The target is a GIY-YIG nuclease family protein from Gammaproteobacteria: MNWHVYIIRASDDSLYTGITTDVERRFQEHQQASSGIKGGRGAKFFYGRQPVDIVYQETGHDRRSASRREAAIKKMSRQQKQRLVLGQNVPGNDVR

The starting binder is a nanobody (VHH): QVQLQESGGGLVQAGGSLRLSCAASGSTSSIYAMGWYRQAPGKEREFVAAINNNDYTLYRDSVKGRFTISRDNAKNTVYLQMNSLKPEDTAVYYCAAIFLGFVGSFTYWGQGTQVTVSS

The predicted pose of the binder on its target:
């Protein structure tokens, strides 16, 4: 099954990292959590924050590799995550 | 291979505005993000602004509120609207096109366009 690693920008400009097999369904679950719907599957992170948009995705993972990647991204500083979202994670590799 | 053509640089008085453009041509379908860096004489190249293919934007703190990055996907073009320009914004501005590779990212650079802000 194809797993995705994703990053969502929240209403307070924070960055949430997760994994899923269906990014659109997962985003809707987070929206439900932010709107106070009981019994929903959205992350607690969104109880006080609105999910605004999906700003980064990695496809082609299996569950194990997505979990390892999620853990690695969660250890990044905010600046490192912002650089990742913009593709700026490998210095000095210019091609012209 | 991708080629980047910057335009819109020039001489402007402090408080003025300029709009930079960068058009990408060649193998553009895999561009992940585009943005702008700048380099003043004797200084390292520094990040200014970027936008990715999900429209996430990031700005250097010193330009937030004054500069706006935008893109036109149909033309593979990114724009930098620079308002309220200051002498410290004087630099060569380089367009960057960022590709995601297997192990990391690759960046292609334009030739640069000079922006000079007189006091």
């Amino acid at each position: 099954m194809n797993w995705h690693v994703y990053i969502i920008r929240a209403s307070d400009d924070s960055l949430y990292t997760g994994i899923t097999t269906d990014v659109e369904r997962r985003f809707q679950e987070h929206q439900q959590a932010s709107s106070g719907i009981k019994g929903g599957r959205g992350a607690k992170f969104f109880y006080g924050r609105q999910p605004v948009d999906i700003v980064y995705q990695e496809t082609g993972h299996d569950r194990r590799s997505a979990s390892r990647r999620e853990a690695a991204i969660k250890k990044m500083s905010r600046q490192q995550k912002q650089r990742l979202v913009l593709g700026q994670n490998v210095p000095g590799n210019d091609v012209r | 291979q991708v080629q980047l053509q910057e335009s819109g640089g020039g001489l402007v008085q402090a408080g003025g505005s300029l709009r930079l453009s960068c058009a990408a041509s060649g193998s553009t379908s895999s561009i992940y993000a585009m943005g702008w860096y700048r380099q003043a004489p004797g200084k390292e190249r520094e990040f200014v602004a970027a936008i990715n293919n999900n429209d996430y934007t990031l700005y250097r703190d010193s330009v937030k509120g004054r500069f706006t990055i935008s893109r036109d996907n149909a033309k593979n073009t990114v724009y930098l609207q620079m308002n309220s320009l200051k002498p410290e914004d004087t630099a060569v501005y380089y367009c960057a096109a960022i590709f995601l590779g297997f192990v990391g990212s690759f960046t292609y650079w334009g030739q640069g366009t000079q922006v000079t802000v007189s006091s």

The site combines a helix carrying target Gln82, Val85 and Leu86, the loop that follows from Gly87, and neighbouring strands bearing Arg9, Val55 and Tyr56. The nanobody meets it with all three CDR loops and part of its framework. Numbering runs sequentially along each chain, without an antibody scheme. All structures and binding effects here are computed, and none has been measured.

## Trial 1: Thr107Asp

For the Thr107Asp variant, the predicted strength of binding falls sharply. Binder Thr107, in CDR3, has no stable contact with the target, yet the variant cannot be placed reliably on the site. The new negative charge may disturb the loop, but no lost contact explains the result. The starting design remains the baseline.

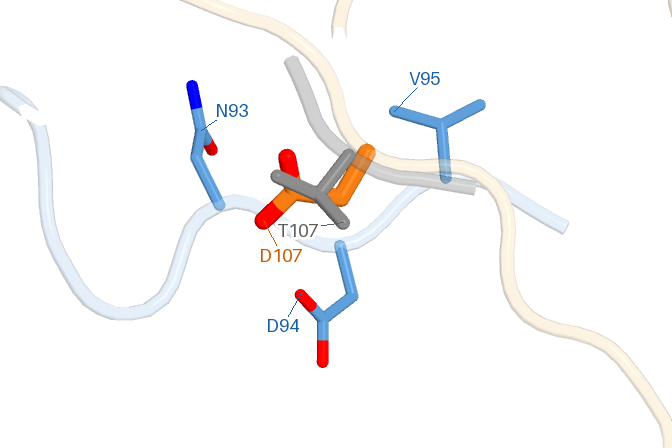
Thr107Asp overlaid on the earlier pose near target Asn93, Asp94 and Val95, with the old side chain gray, the new one orange and target residues blue. Each close-up shows one of several predicted models, with close polar atoms joined by dashes; the description keeps to bonds found in a majority of the models.

## Trial 2: Tyr108Gly

With Tyr108Gly in place, the binder is predicted to bind far worse. Binder Tyr108, also in CDR3, makes no lasting target contact, but without it no convincing complex emerges. Glycine removes the ring and frees the backbone, so the loss could be one of internal support for the loop.

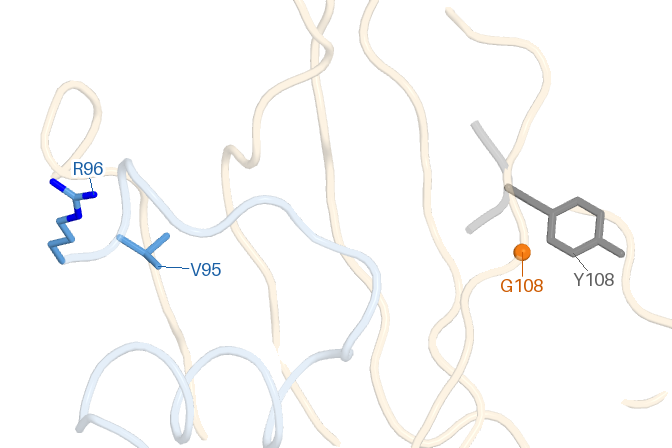
Tyr108Gly, shown with target Val95 and Arg96.

## Trial 3: Tyr32Ser/Tyr56Arg

Introduced into the binder, Tyr32Ser/Tyr56Arg severely compromises the computed affinity. In CDR1, Tyr32 lies against target Tyr56, Val85, Leu86 and Gly87 and hydrogen-bonds to the Val85 backbone. The binder's own Tyr56, in CDR2, covers target Arg9, Val55, Val85 and Leu86.

The variant has no dependable pose. Serine is probably too small for this largely hydrophobic surface, and arginine would bring a like charge near target Arg9, though the effects cannot be separated.

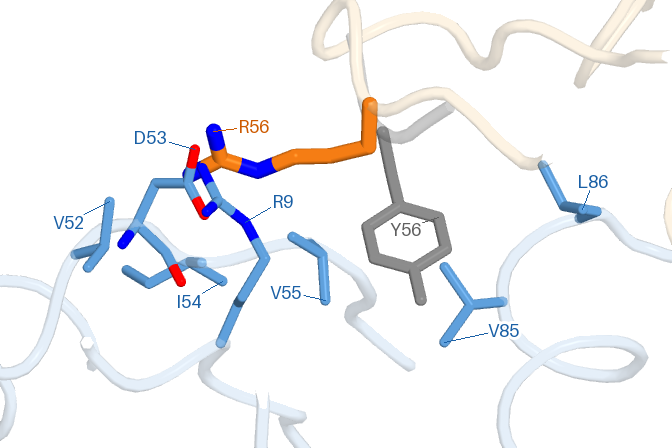
Tyr56Arg overlaid on the earlier pose, with target Arg9, Val55, Val85 and Leu86.

## Trial 4: Phe99Arg/Thr107Ala

With Phe99Arg/Thr107Ala, the binder is expected to bind less tightly. Neither CDR3 residue holds the target in the baseline, and the variant's placement is uncertain. Exchanging an aromatic ring for a charge could reshape the loop, but the contacts offer no explanation.

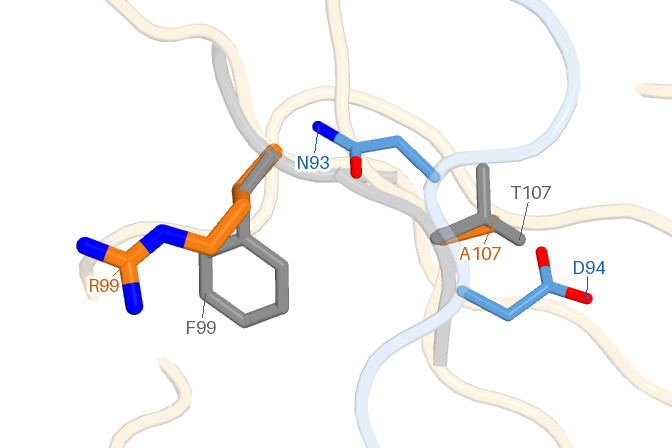
Phe99Arg/Thr107Ala overlaid on the earlier pose, with target Asn93 and Asp94.

## Trial 5: Tyr32Leu/Ala33Met

Consider Tyr32Leu/Ala33Met, which greatly worsens modelled binding. Leucine cannot reproduce the hydrogen bond that the Tyr32 hydroxyl offers the backbone of target Val85. Next door in CDR1, Ala33 only grazes target Leu86, and methionine may be too long for that space. Either change could account for the lack of a well-defined complex.

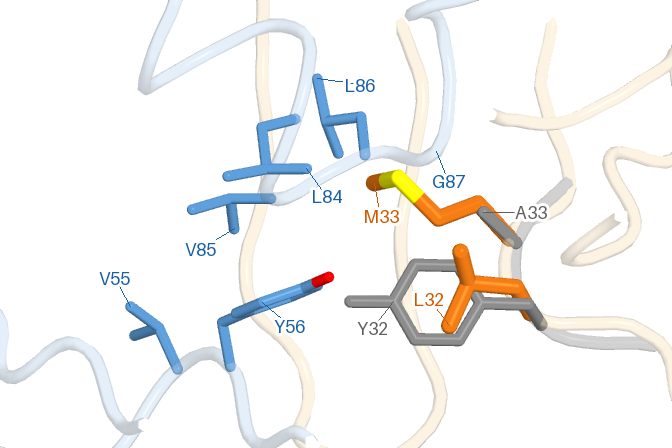
Tyr32Leu/Ala33Met overlaid on the earlier pose, with target Tyr56, Val85, Leu86 and Gly87.

## Trial 6: Ile51His/Leu58Thr

For Ile51His/Leu58Thr, predicted binding strength drops steeply. In CDR2, Ile51 just brushes target Leu86, whereas Leu58 rests against target Gln82 and Leu86. The variant yields no trustworthy pose. Threonine would offer the helix less hydrophobic surface, and histidine may upset the packing beneath CDR2. The baseline is still the starting design.

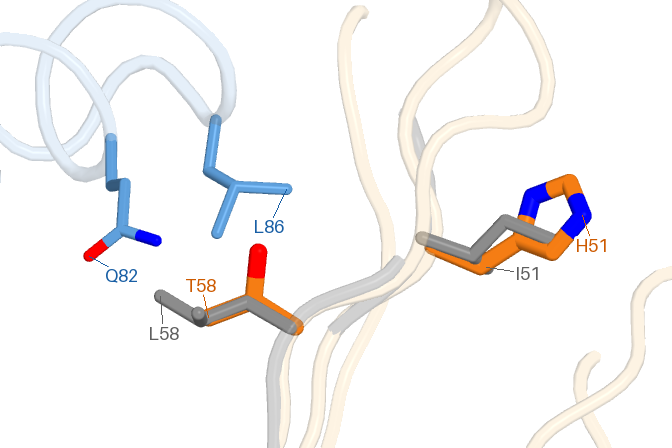
Ile51His/Leu58Thr overlaid on the earlier pose, with target Gln82 and Leu86.

## Trial 7: Thr57Ile

With Thr57Ile in place, the binder is predicted to bind better, and this becomes the baseline. Neither side chain makes steady contact with the target, so the gain has no direct explanation. The position lies between binder Tyr56 and Leu58, and isoleucine, which keeps threonine's beta branch but is nonpolar, may help hold that stretch of CDR2 in shape.

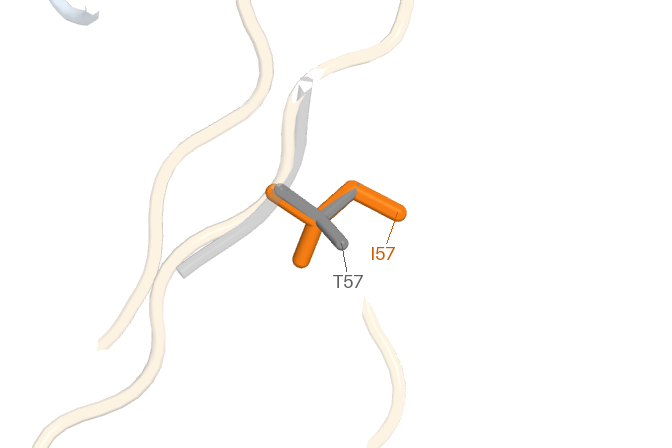
Thr57Ile, with no target residue close enough to draw.

## Trial 8: Tyr56Gly/Ile98Val

Introduced into the new baseline, Tyr56Gly/Ile98Val gives a much lower computed affinity. Binder Tyr56 spans target Arg9, Val55, Val85 and Leu86, and in this baseline also hydrogen-bonds to Gln82. Glycine merely skims target Gln82, Arg83 and Leu86. In CDR3, Ile98 sits on target Gly87, while valine only glances off target Asn89 and Pro91.

The nanobody adopts a different pose altogether. Losing the ring that bridges strands and helix seems the likelier cause, although the valine may contribute.

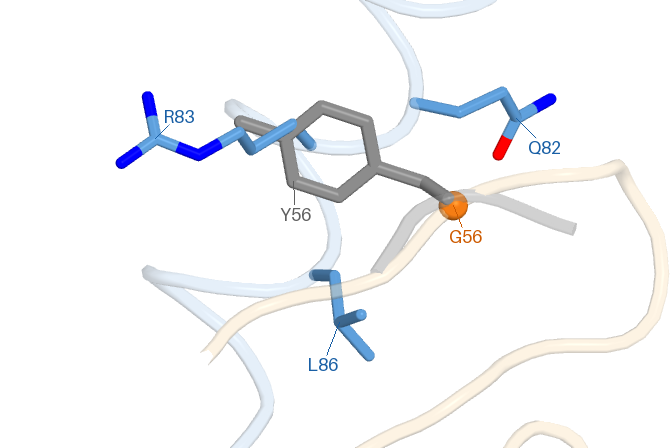
Tyr56Gly, with the old binder overlaid on the new pose beside target Gln82, Arg83 and Leu86.

## Trial 9: Tyr32Arg/Gly104Arg

With Tyr32Arg/Gly104Arg, the binder is expected to bind far less tightly. Binder Tyr32 fits against target Val85, Leu86 and Gly87, and Gly104 in CDR3 lightly touches target Val95. No credible pose survives. A flexible, charged arginine is probably a poor substitute for the ring, and another in place of glycine may crowd the loop.

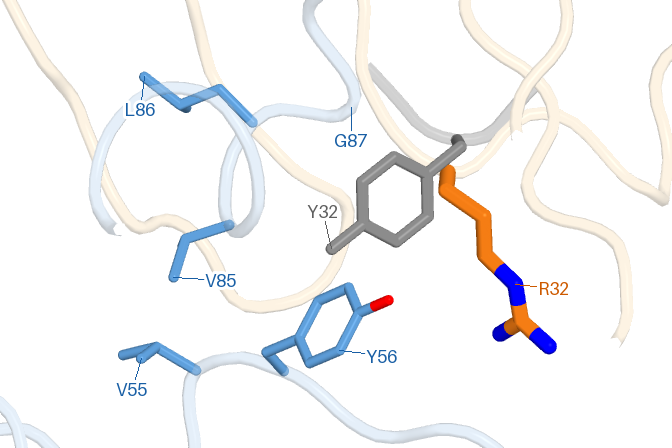
Tyr32Arg, shown with target Val55, Tyr56, Val85, Leu86 and Gly87.

## Trial 10: Asn54Ser/Gly101Ile

Take Asn54Ser/Gly101Ile, which improves modelled binding. In CDR2, the smaller serine leans on target Val55 just as asparagine does. Binder position 101, in CDR3, has no persistent target contact before or after. Isoleucine might restrict the loop usefully, but the contacts do not show which mutation helps. Both join Thr57Ile in the baseline.

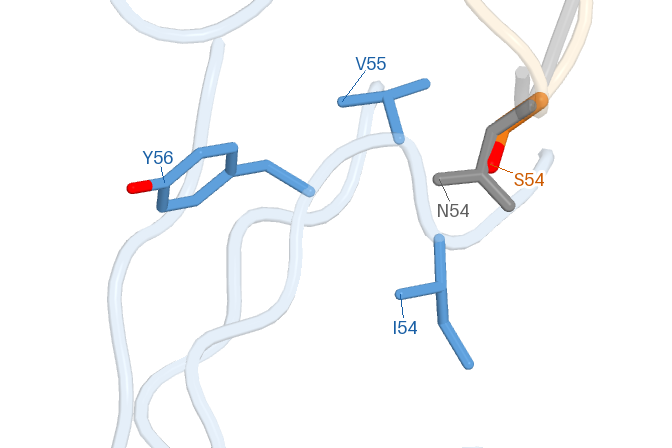
Asn54Ser, shown with target Ile54, Val55 and Tyr56.

## Trial 11: Tyr32His/Thr107Ala

For the Tyr32His/Thr107Ala variant, predicted binding weakens. Histidine keeps the hydrogen bond to the target Val85 backbone but loses tyrosine's packing against Val85, Leu86 and Gly87. Binder Ala107 makes only a faint contact with target Asn93.

As the pose shifts, binder Ala33 settles on target Leu86, binder Leu100 meets target Tyr56, and binder Ser54 bonds to the backbone of target Ile54. In exchange, binder Phe47 leaves target Leu86, and binder Ser105 loses its hydrogen bonds to target Asn89. This suggests that the hydrogen bond at position 32 is not enough, although Thr107Ala could share the blame.

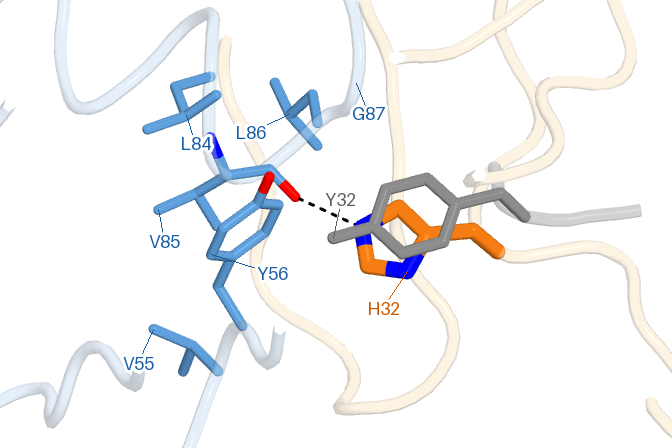
Tyr32His, shown with target Tyr56, Val85, Leu86 and Gly87.

## Trial 12: Tyr32Phe/Leu58Glu

With Tyr32Phe/Leu58Glu in place, the binder is predicted to bind much worse. Phenylalanine contacts target Val85 and Asn89 but has no hydroxyl for the backbone hydrogen bond. Glutamate loses leucine's contact with target Gln82 and puts a charged side chain against Leu86, probably an unfavourable match.

The pose moves, and binder Asn52 loses its bonds to the backbone of target Val55 and Val85, while binder Tyr56 comes off Val55. Either mutation could start that slippage.

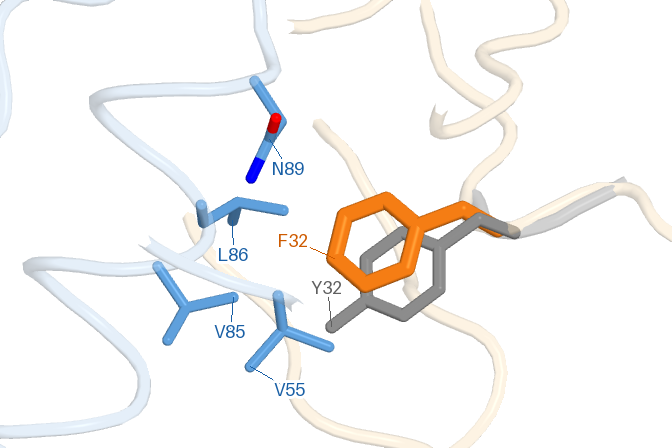
Tyr32Phe, with the old binder overlaid on the new pose beside target Val55, Val85, Leu86 and Asn89.

## Trial 13: Asn52Leu

Introduced alone, Asn52Leu severely reduces the computed affinity. This CDR2 asparagine hydrogen-bonds to the backbone of target Val55 and Val85, linking the strand to the end of the helix. Leucine is similar in size but cannot make those bonds, and the variant finds no reliable pose. Despite its hydrophobic neighbours, this spot appears to need a polar partner.

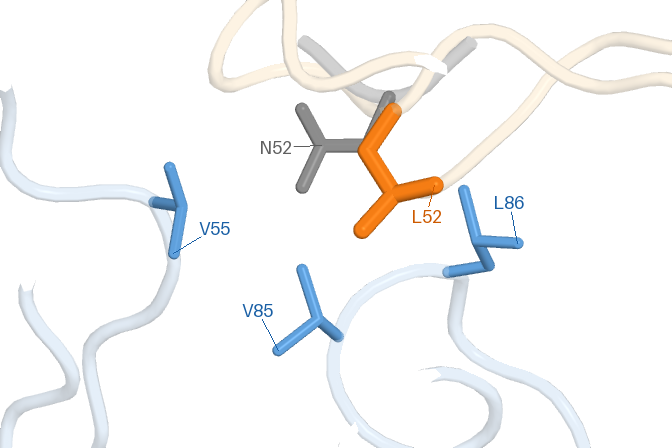
Asn52Leu overlaid on the earlier pose, with target Val55, Val85 and Leu86.

## Trial 14: Phe102Asp/Phe106Glu

With Phe102Asp/Phe106Glu, the binder is expected to bind more tightly, and both mutations enter the baseline. Binder Phe102 lies against target Arg96, a contact that aspartate gives up, while binder position 106 has no steady partner in either form. A more acidic CDR3 might suit this arginine- and lysine-rich target, or benefit from shedding exposed rings. No salt bridge appears at either position, however, so the contacts leave the gain unexplained.

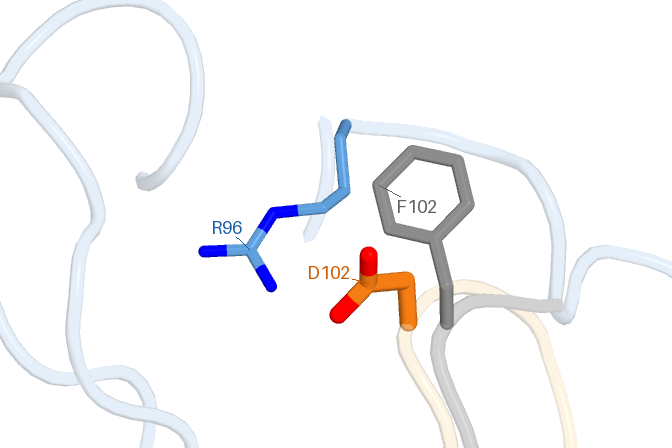
Phe102Asp, shown with target Arg96.

## Trial 15: Asn52Phe/Ser54Met

Consider Asn52Phe/Ser54Met, which makes modelled binding far weaker. In the baseline, binder Asn52 touches target Leu86 besides bonding to the backbone of Val55 and Val85, and binder Ser54 rests on Val55. The variant cannot be positioned with confidence. Phenylalanine, like leucine, lacks the amide, and both new side chains probably crowd a close-fitting part of CDR2.

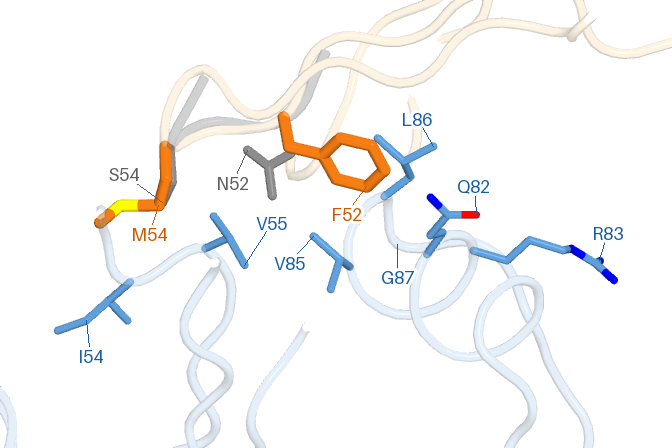
Asn52Phe/Ser54Met overlaid on the earlier pose, with target Ile54, Val55, Val85 and Leu86.

## Trial 16: Leu100Asn

For the Leu100Asn variant, predicted binding strength shrinks greatly. Binder Leu100 only brushes target Gly87, and asparagine makes no stable contact. Further away, binder Phe47 loses its packing on target Leu86, and the backbone of binder Ser105 loses its hydrogen bond to target Asn89. The leucine may therefore brace CDR3 in a way that a polar residue cannot.

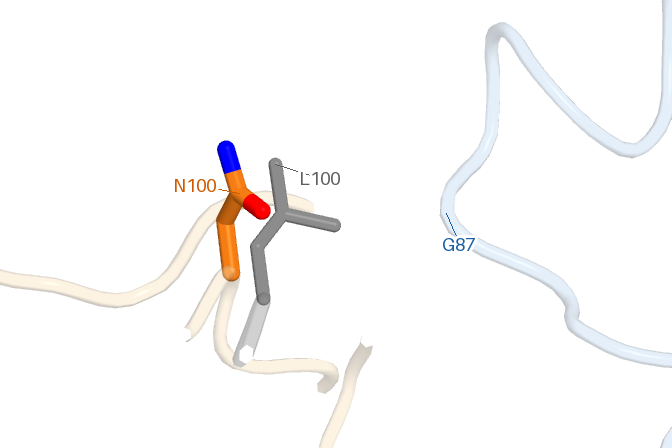
Leu100Asn, shown with target Gly87.

## The best design and what the target wants

The best design is that of trial 14, carrying Asn54Ser/Thr57Ile/Gly101Ile/Phe102Asp/Phe106Glu. It is predicted to bind far better than the start, with a confidently modelled interface.

Its sequence is: QVQLQESGGGLVQAGGSLRLSCAASGSTSSIYAMGWYRQAPGKEREFVAAINNSDYILYRDSVKGRFTISRDNAKNTVYLQMNSLKPEDTAVYYCAAIFLIDVGSETYWGQGTQVTVSS

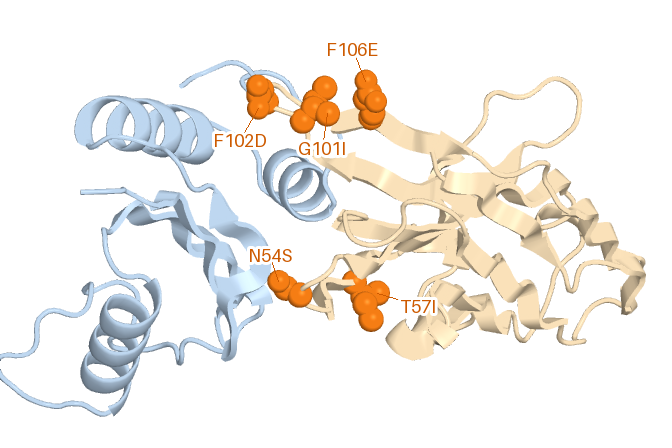
The whole final complex, with the target pale blue, the binder pale orange and side chains that differ from the start as orange spheres.

The predictions favor a binder that surrounds target Val55, Val85 and Leu86 with aromatic and nonpolar groups while hydrogen-bonding to the nearby backbone. That means tyrosine at binder position 32 for both ring and hydroxyl, a compact amide at 52, a broad aromatic at 56 and an aliphatic side chain at 58. Of these, only position 52 is tested alone.

Around that core, binder Phe47 and Ala50 cover target Leu86, and a small residue at binder 54 fits against target Val55. Along the target loop, binder Tyr37 bonds to Gln88, binder Ser105 bonds to Gly87 and Asn89, and binder Ile98 and Val103 rest on Gly87 and Asp94, respectively.

Away from firm contact, the predictions favor binder Ile57, Leu100 and Tyr108 and the acidic pair at 102 and 106. They disfavor stripping the interface tyrosines, a hydrophobic residue at 52, polar replacements at 58 or 100, and aspartate at 107. A CDR3 residue that scarcely meets the target should not be assumed free to change.